Designing a minibinder against RecX

The target is the regulatory protein RecX from Bacillota: MAEITGITPQIKDKERCNIEVDGRFFCGMKLETVVKHRLKVGVAVSEEALSRMQLESEKLTALDKALTFITASMKTEKDIRAYLRKKGYLEDISDYVVEKMRSYGYLDDAAYARAYAEHAGKRKGSRLIAMELRQKGVSDEAIEEALSSVSGEADAAYTLLTKYLRGKKTDKATFSKAYRHLLSKGFDYDTARAALERLRGEEDFDGEDGLGADGAEDGADGADGEDT

The starting design is an 86-residue minibinder: SKDEEKAEKTQAEILLGYKRAKKAGKAGSPEEVFKQIIAQLEAADFKIVEPQLNDNFILVIFAAKGKDPNDPDNEYVFALYAPLPQ

Predicted complex (target, then binder):
Amino acid sequence: MAEITGITPQIKDKERCNIEVDGRFFCGMKLETVVKHRLKVGVAVSEEALSRMQLESEKLTALDKALTFITASMKTEKDIRAYLRKKGYLEDISDYVVEKMRSYGYLDDAAYARAYAEHAGKRKGSRLIAMELRQKGVSDEAIEEALSSVSGEADAAYTLLTKYLRGKKTDKATFSKAYRHLLSKGFDYDTARAALERLRGEEDFDGEDGLGADGAEDGADGADGEDT
Amino acid sequence: SKDEEKAEKTQAEILLGYKRAKKAGKAGSPEEVFKQIIAQLEAADFKIVEPQLNDNFILVIFAAKGKDPNDPDNEYVFALYAPLPQ
């Protein structure tokens, strides 16, 4: 058994106290943990019990920081773990936080993927969306599910195509660049080609042999820099 | 325990709501936030043991109903801490 000989607020962090045991610094602890366990100067407590309370305090601190991190926007598990790692928490604390946030419904990678795909599907093709979701650590199963609920990929490709061509010449080189631009935005070959065919049909464009196929060989230009 | 899990979830909900209100510039005065937190804990069927409001923070000690908050072996006493802007 050890005696608590000091409990003093931290200067830089008013929510935490320094705990002194037998005249020596033992640990920092959140005020709420100190009050919950009725820790006071003169109280005898085992060092094992204090260590468990300190771990409880660190778990609560990490969870509080993660709750602050999600206030502005939804996050993935990978985002939360990276954030906690940057703050200096080990994986056992991160595992606790992730489990609690998941159980509360504040962490759901499938829900993140659905929301992202719905929003991004207006401007990006499925291949790019899938790649970006993988970079966020979303499972392939959740990506597939999210993409299966997105409609209007053909219309999104056509809209982007018409925006790209606005004010430009309707010649072979321009169409080739427009085709590569659609591919760079994650639309597959068939979707990009269908968008070009749709444009040609709506403009009463005479059937020019091979025009859409030429775009497959040109490299994409710097149009990629528009996305965040 | 069942009461501990409920308390932890309730605290997370309250704190996240407060953090979002604060970020949006829509958090009320400290007194209004204090009263709201107490009401939310009571609505979740907890007994308020000791509510504290000062210039630096809100601290609310609360307990599962039907438990003696003065029992030194009572493991169903919880604490919610909400810092206030300086």

The binder's first helix lies along a mostly helical patch of the target, running from Asp64, Leu67, Thr68, Ile70, Thr71 and Ala72 to Lys100, Tyr104 and Tyr106. Its second and third strands meet another patch, around target Glu15, Leu31, Glu32 and Val35. All structures here, and the binding outcomes drawn from them, are computed rather than measured.

Each trial makes substitutions in the binder and is compared with the best design so far, initially the starting design.

Q: What happens with Ala12 to Val and Lys19 to His, both in the first helix?

A: Predicted binding is far weaker. Ala12 rests against target Tyr104, while Lys19 forms a salt bridge with target Asp64, hydrogen-bonds to Thr68 and lies along Leu67 and Thr71. The variant cannot be placed reliably on the target. Histidine is shorter than lysine and mostly uncharged, and valine is bulkier than alanine, so either could be responsible. Neither is kept.

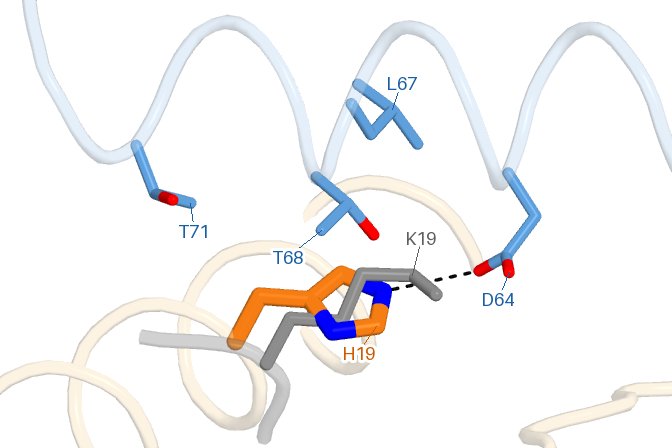
Lys19 to His beside target Asp64, Leu67, Thr68 and Thr71, with the old side chain gray, the new one orange and target residues blue. These views use one predicted model apiece and draw its polar contacts as dashes; some don't hold up in repeat predictions, and the text doesn't count them.

Q: What does Leu16 to Ile do in the same helix?

A: It is predicted to destabilize the complex greatly, and is dropped. Leucine nestles against target Ile70 and Tyr106. Isoleucine keeps these partners and adds Leu67, which binder Lys19 stops touching. The contacts hardly explain so large a loss, though isoleucine's branch next to the backbone may suit this helical position poorly.

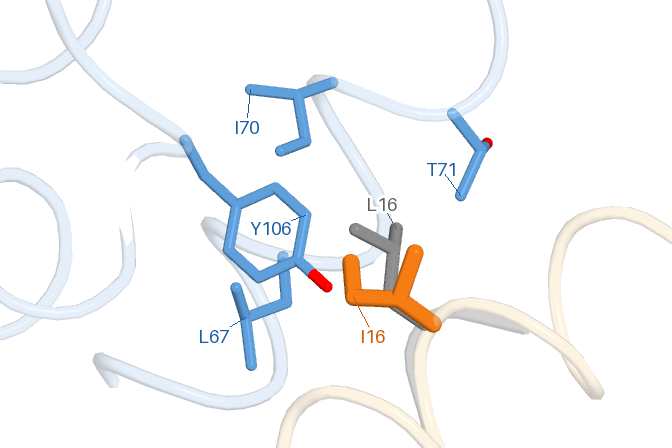
Leu16 to Ile near target Leu67, Ile70, Thr71 and Tyr106.

Q: How does Lys19 to Ser fare?

A: The variant is predicted to bind far worse, and has no dependable modelled position. Serine is uncharged and probably too short to replace lysine's links to target Asp64 and Thr68. Since this substitution stands alone, the loss traces to position 19. Lysine stays.

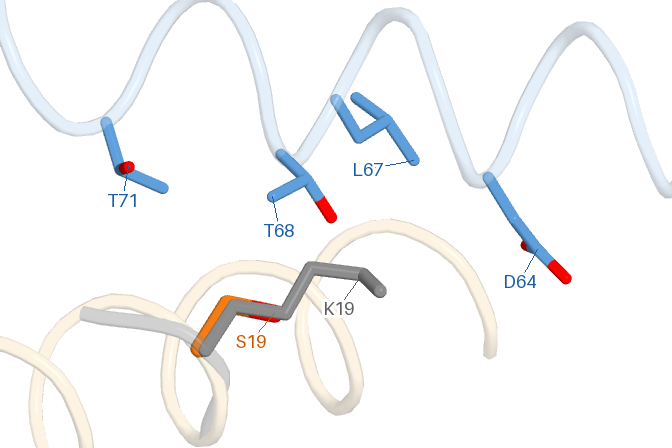
Lys19 to Ser beside target Asp64, Leu67, Thr68 and Thr71.

Q: What about Ala12 to Phe with Leu16 to Trp?

A: The pair is predicted to be strongly deleterious and is discarded. The original residues, a helical turn apart, fit against target Tyr104, Ile70 and Tyr106, but the variant finds no reliable arrangement. Large rings may crowd this hydrophobic surface, although their separate effects are unknown.

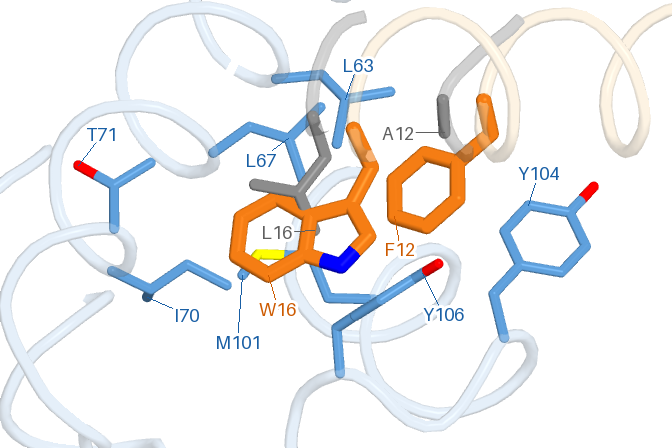
Ala12 to Phe and Leu16 to Trp among target residues including Leu67, Ile70, Tyr104 and Tyr106.

Q: What follows from Lys23 to Arg, further along the helix?

A: It is predicted to stabilize the complex, and this becomes the best design so far. Lysine touches target Ala72, and arginine reaches Thr71 as well. Its broad, flat tip plausibly covers these small residues better while keeping the positive charge. Elsewhere, binder Glu4 gains a salt bridge with target Lys36, while binder Lys19 and Leu59 lose touch with target Thr71 and Val35, respectively.

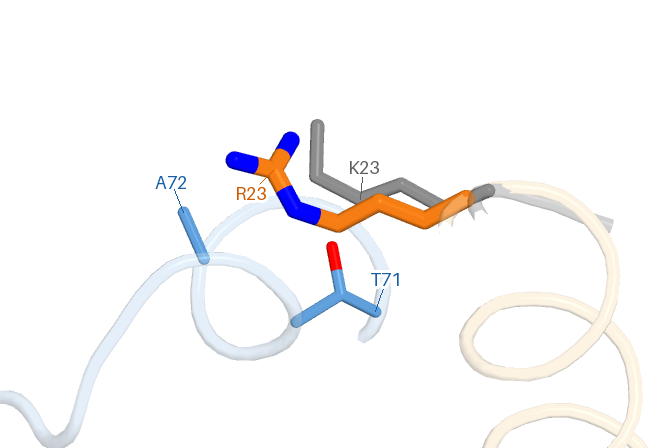
Lys23 to Arg next to target Thr71 and Ala72.

Q: With Arg23 in place, what do Ala12 to Leu and Leu16 to Asp do?

A: Predicted binding falls sharply, and no trustworthy complex emerges. Aspartate would bring a charge to where leucine meets target Ile70 and Tyr106, usually a costly move on a hydrophobic surface. Leucine at position 12 might also crowd target Tyr104. The two effects cannot be separated, and both substitutions are dropped.

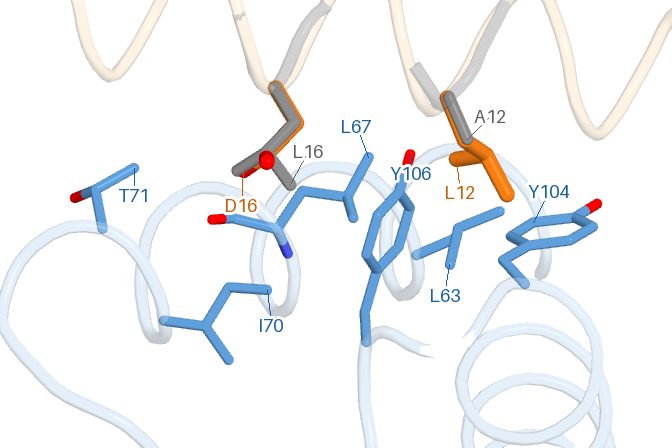
Ala12 to Leu and Leu16 to Asp, laid onto the earlier design's pose, near target Leu67, Ile70, Tyr104 and Tyr106.

Q: How does Lys19 to Ser behave in the design carrying Arg23?

A: Again it is predicted to bind far worse, with no credible placement. Lysine here still holds target Asp64, Leu67 and Thr68, and the arginine a turn away evidently cannot make up for its removal. Lys19 remains.

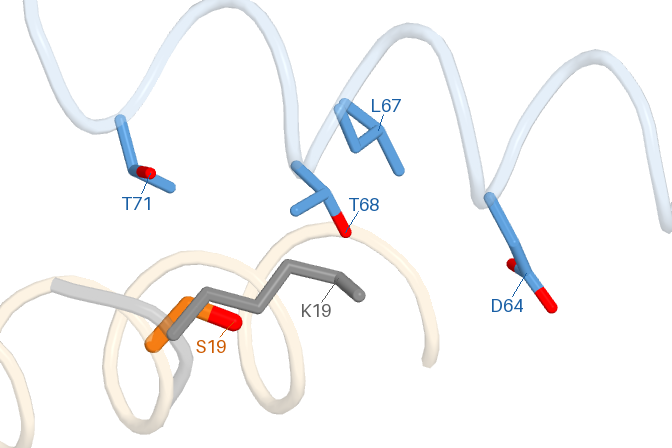
Lys19 to Ser with target Asp64, Leu67, Thr68 and Thr71.

Q: What comes of Lys9 to Arg in the helix and Ala79 to Glu in the third strand?

A: Together they are predicted to destabilize the complex severely, so neither is retained. Arginine keeps lysine's contact with target Tyr104 and adds a hydrogen bond to the backbone of Ser103. Position 79 moves from target Glu32 to Lys36. The binder shifts, losing the salt bridge from its Glu4 to target Lys36 and the contacts of its Leu59 and Ile61 with target Leu31 and Val35. Repulsion between the new glutamate and target Glu32 is a plausible cause, but is not tested alone.

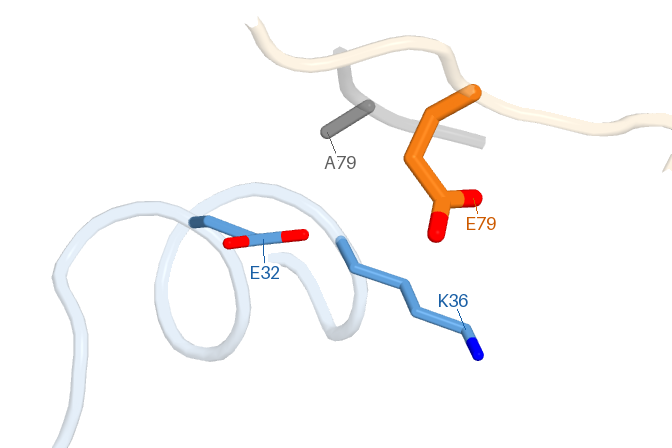
Ala79 to Glu near target Glu32 and Lys36.

Q: What is the effect of Lys19 to Glu?

A: Predicted binding is much weaker, and the binder's position becomes uncertain. The reversal puts a negative charge where lysine pairs with target Asp64, likely turning attraction into repulsion. It is not adopted.

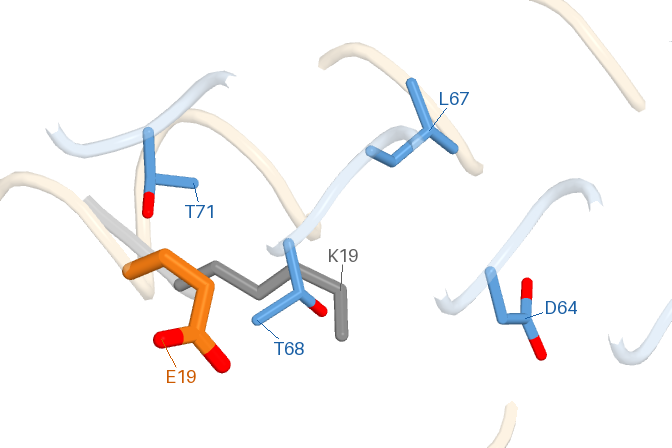
Lys19 to Glu beside target Asp64, Leu67, Thr68 and Thr71.

Q: How do Glu8 to Asp and Arg23 to His, both in the first helix, compare?

A: They are predicted to be deleterious and are set aside. Aspartate preserves glutamate's salt bridge with target Lys100 and also touches Tyr104. Histidine only grazes target Thr71 and Ala72, which arginine covers. That shorter reach seems the likelier cause, though the pairing leaves it open.

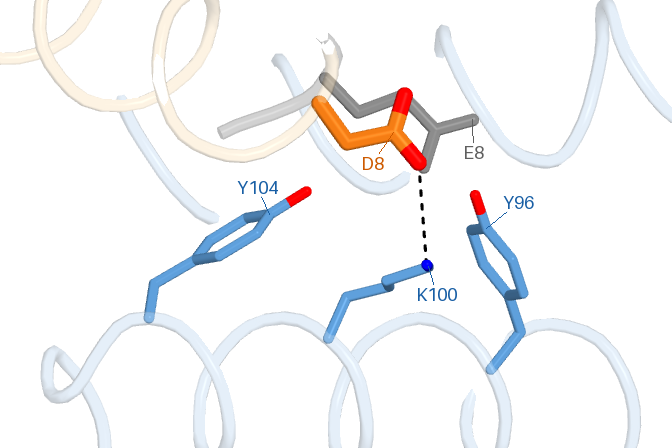
Glu8 to Asp near target Tyr96, Lys100 and Tyr104.

Q: What happens with Glu8 to His and Lys19 to Tyr?

A: The design is predicted to bind worse, and is not kept. His8 gives up the salt bridge with target Lys100, which binder Glu5 takes over, and just brushes target Leu60, Tyr96 and Tyr104. Tyr19 lies against target Asp64, Leu67 and Thr68 and hydrogen-bonds to Asp64, but loses the salt bridge and the bond to Thr68. Its length and hydroxyl may partly stand in for lysine, which would fit a milder loss than with serine or glutamate.

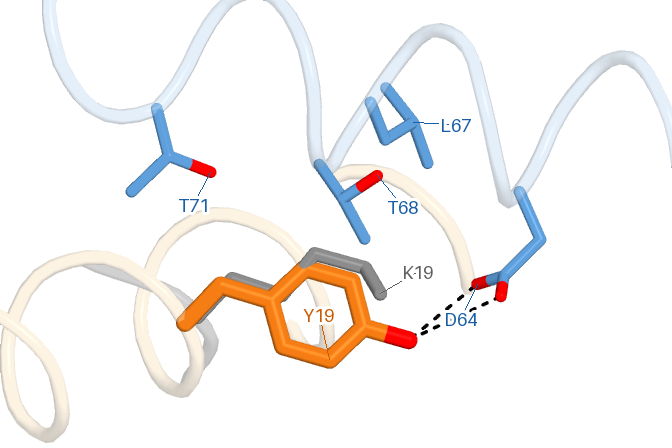
Lys19 to Tyr beside target Asp64, Leu67, Thr68 and Thr71.

Q: What about Lys19 to Val with Ile61 to Val, in the second strand?

A: A large drop in binding is predicted, with no convincing docked structure. Val19 has no polar group to offer target Asp64 or Thr68, and Val61 shortens a side chain that leans on target Val35. Earlier results at position 19 suggest that losing lysine could suffice, but the strand's share is unknown. Both are dropped.

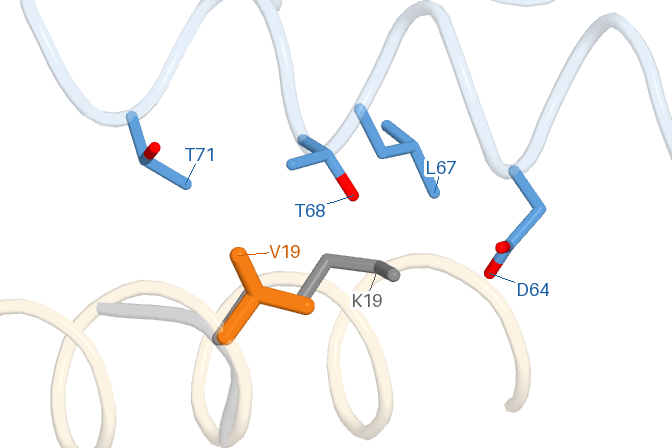
Lys19 to Val, laid onto the earlier design's pose, beside target Asp64, Leu67, Thr68 and Thr71.

Q: What do Lys9 to Glu in the helix and Pro51 to Ala in the first strand do?

A: The pair is predicted to be beneficial, and both join the best design so far. Glutamate rests against target Tyr104 just as lysine does, and neither residue at position 51 makes a lasting target contact. The contacts do not explain the gain, and neither substitution can take the credit alone.

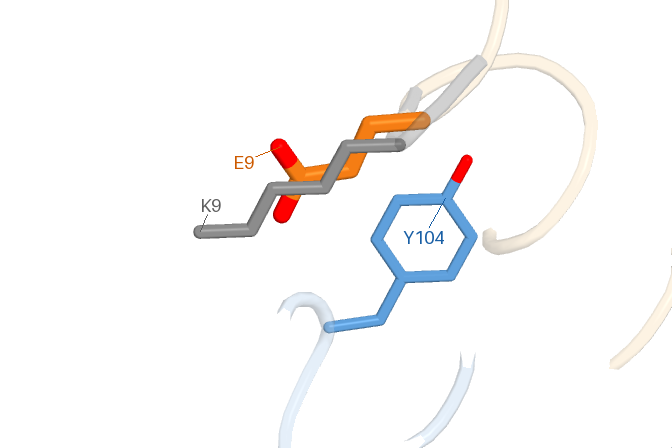
Lys9 to Glu next to target Tyr104.

Q: How does the design respond to Gln11 to Lys in the helix and Glu75 to Gln in a loop?

A: Predicted binding is stronger, and both are carried forward. The old residues only skim target Glu32 and Arg38. Now Lys11 forms a salt bridge with Glu32 and Gln75 hydrogen-bonds to Arg38, and either link may help. Binder Leu15, Lys19 and Leu59 also settle against target Leu67, Asp64 and Val35, respectively. Meanwhile, binder Leu59 leaves target Leu31, and binder Ile61 and Ala79 leave target Val35.

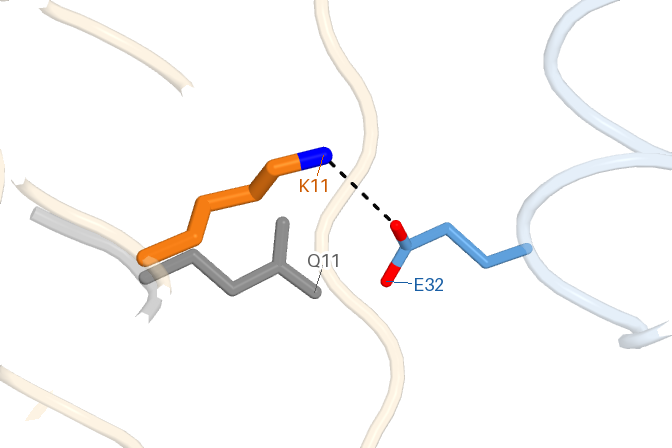
Gln11 to Lys next to target Glu32.

Q: What results from Phe57 to Glu and Tyr81 to Asn, in the second and third strands?

A: The pair is predicted to be neutral, so the best design so far stands. Phenylalanine lies against target Lys14, which glutamate scarcely reaches. Asn81 keeps tyrosine's contacts with target Lys14 and Glu15, including a backbone hydrogen bond to Glu15. Such a bond need not depend on the side chain, which may explain the tolerance.

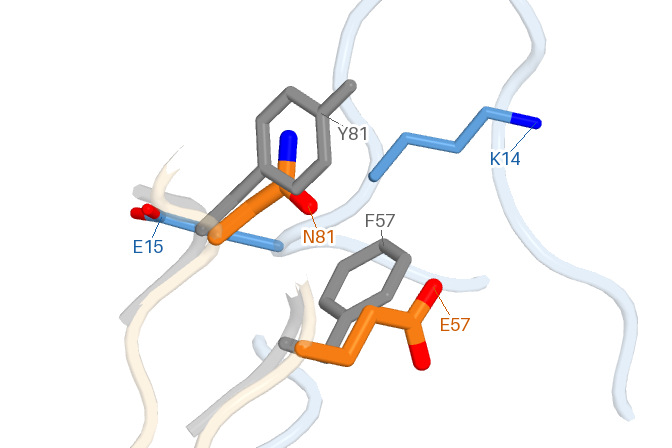
Phe57 to Glu and Tyr81 to Asn near target Lys14 and Glu15.

Q: What do Glu13 to Lys in the helix and Phe57 to Ile do?

A: Predicted binding is about unchanged, and neither is adopted. Position 13 is only marginally in touch with target Tyr106, whichever charge it carries. Ile57 trades phenylalanine's contact with target Lys14 for faint ones with Lys14 and Leu31. Both positions appear peripheral.

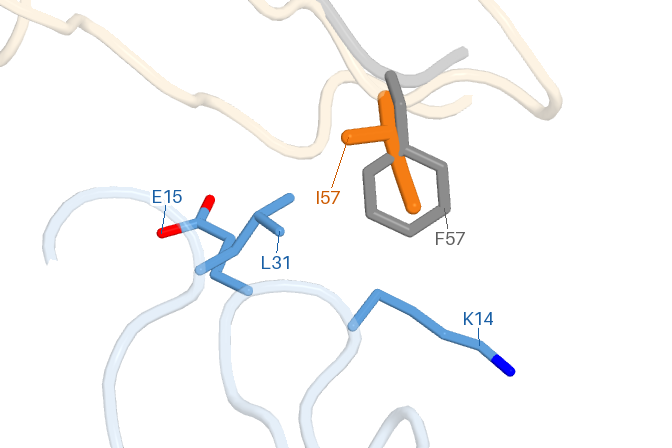
Phe57 to Ile near target Lys14, Glu15 and Leu31.

The best design overall carries Lys9 to Glu, Gln11 to Lys, Lys23 to Arg, Pro51 to Ala and Glu75 to Gln. It is predicted to bind far better than the start, with a confidently modelled interface.

Its sequence is: SKDEEKAEETKAEILLGYKRAKRAGKAGSPEEVFKQIIAQLEAADFKIVEAQLNDNFILVIFAAKGKDPNDPDNQYVFALYAPLPQ

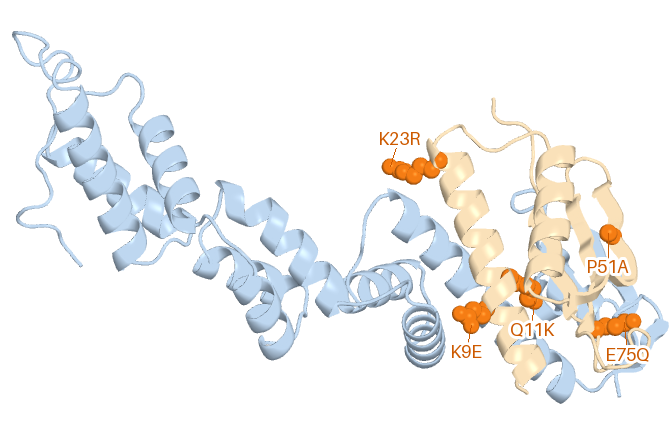
The whole final complex, with the target pale blue, the binder pale orange and the side chains that differ from the start as orange spheres.

For this target, the predictions favor an interface carried by the binder's first helix. Position 19 does best with lysine, long and positive, reaching target Asp64 and Thr68 and lying against Leu67. Position 16 favors leucine against target Leu67, Ile70 and Tyr106, and position 23 favors arginine over target Thr71 and Ala72. Alanine is the safest choice at position 12, facing target Tyr104, though larger residues were tried only in pairs.

Around this core, the best model pairs binder Glu4, Glu5 and Lys11 with the oppositely charged target Lys36, Lys100 and Glu32, and binder Gln75 with target Arg38. Binder Leu59 and Val77 cover target Val35, while Ala79 and Tyr81 make backbone hydrogen bonds with target Glu32 and Glu15. Binder positions 13, 57 and 81 appear forgiving.

The predictions argue most clearly against short or acidic residues at position 19 and isoleucine at 16. On evidence from paired substitutions, they also discourage a charge or large ring at 16, bulk at 12, histidine at 23 and glutamate at 79.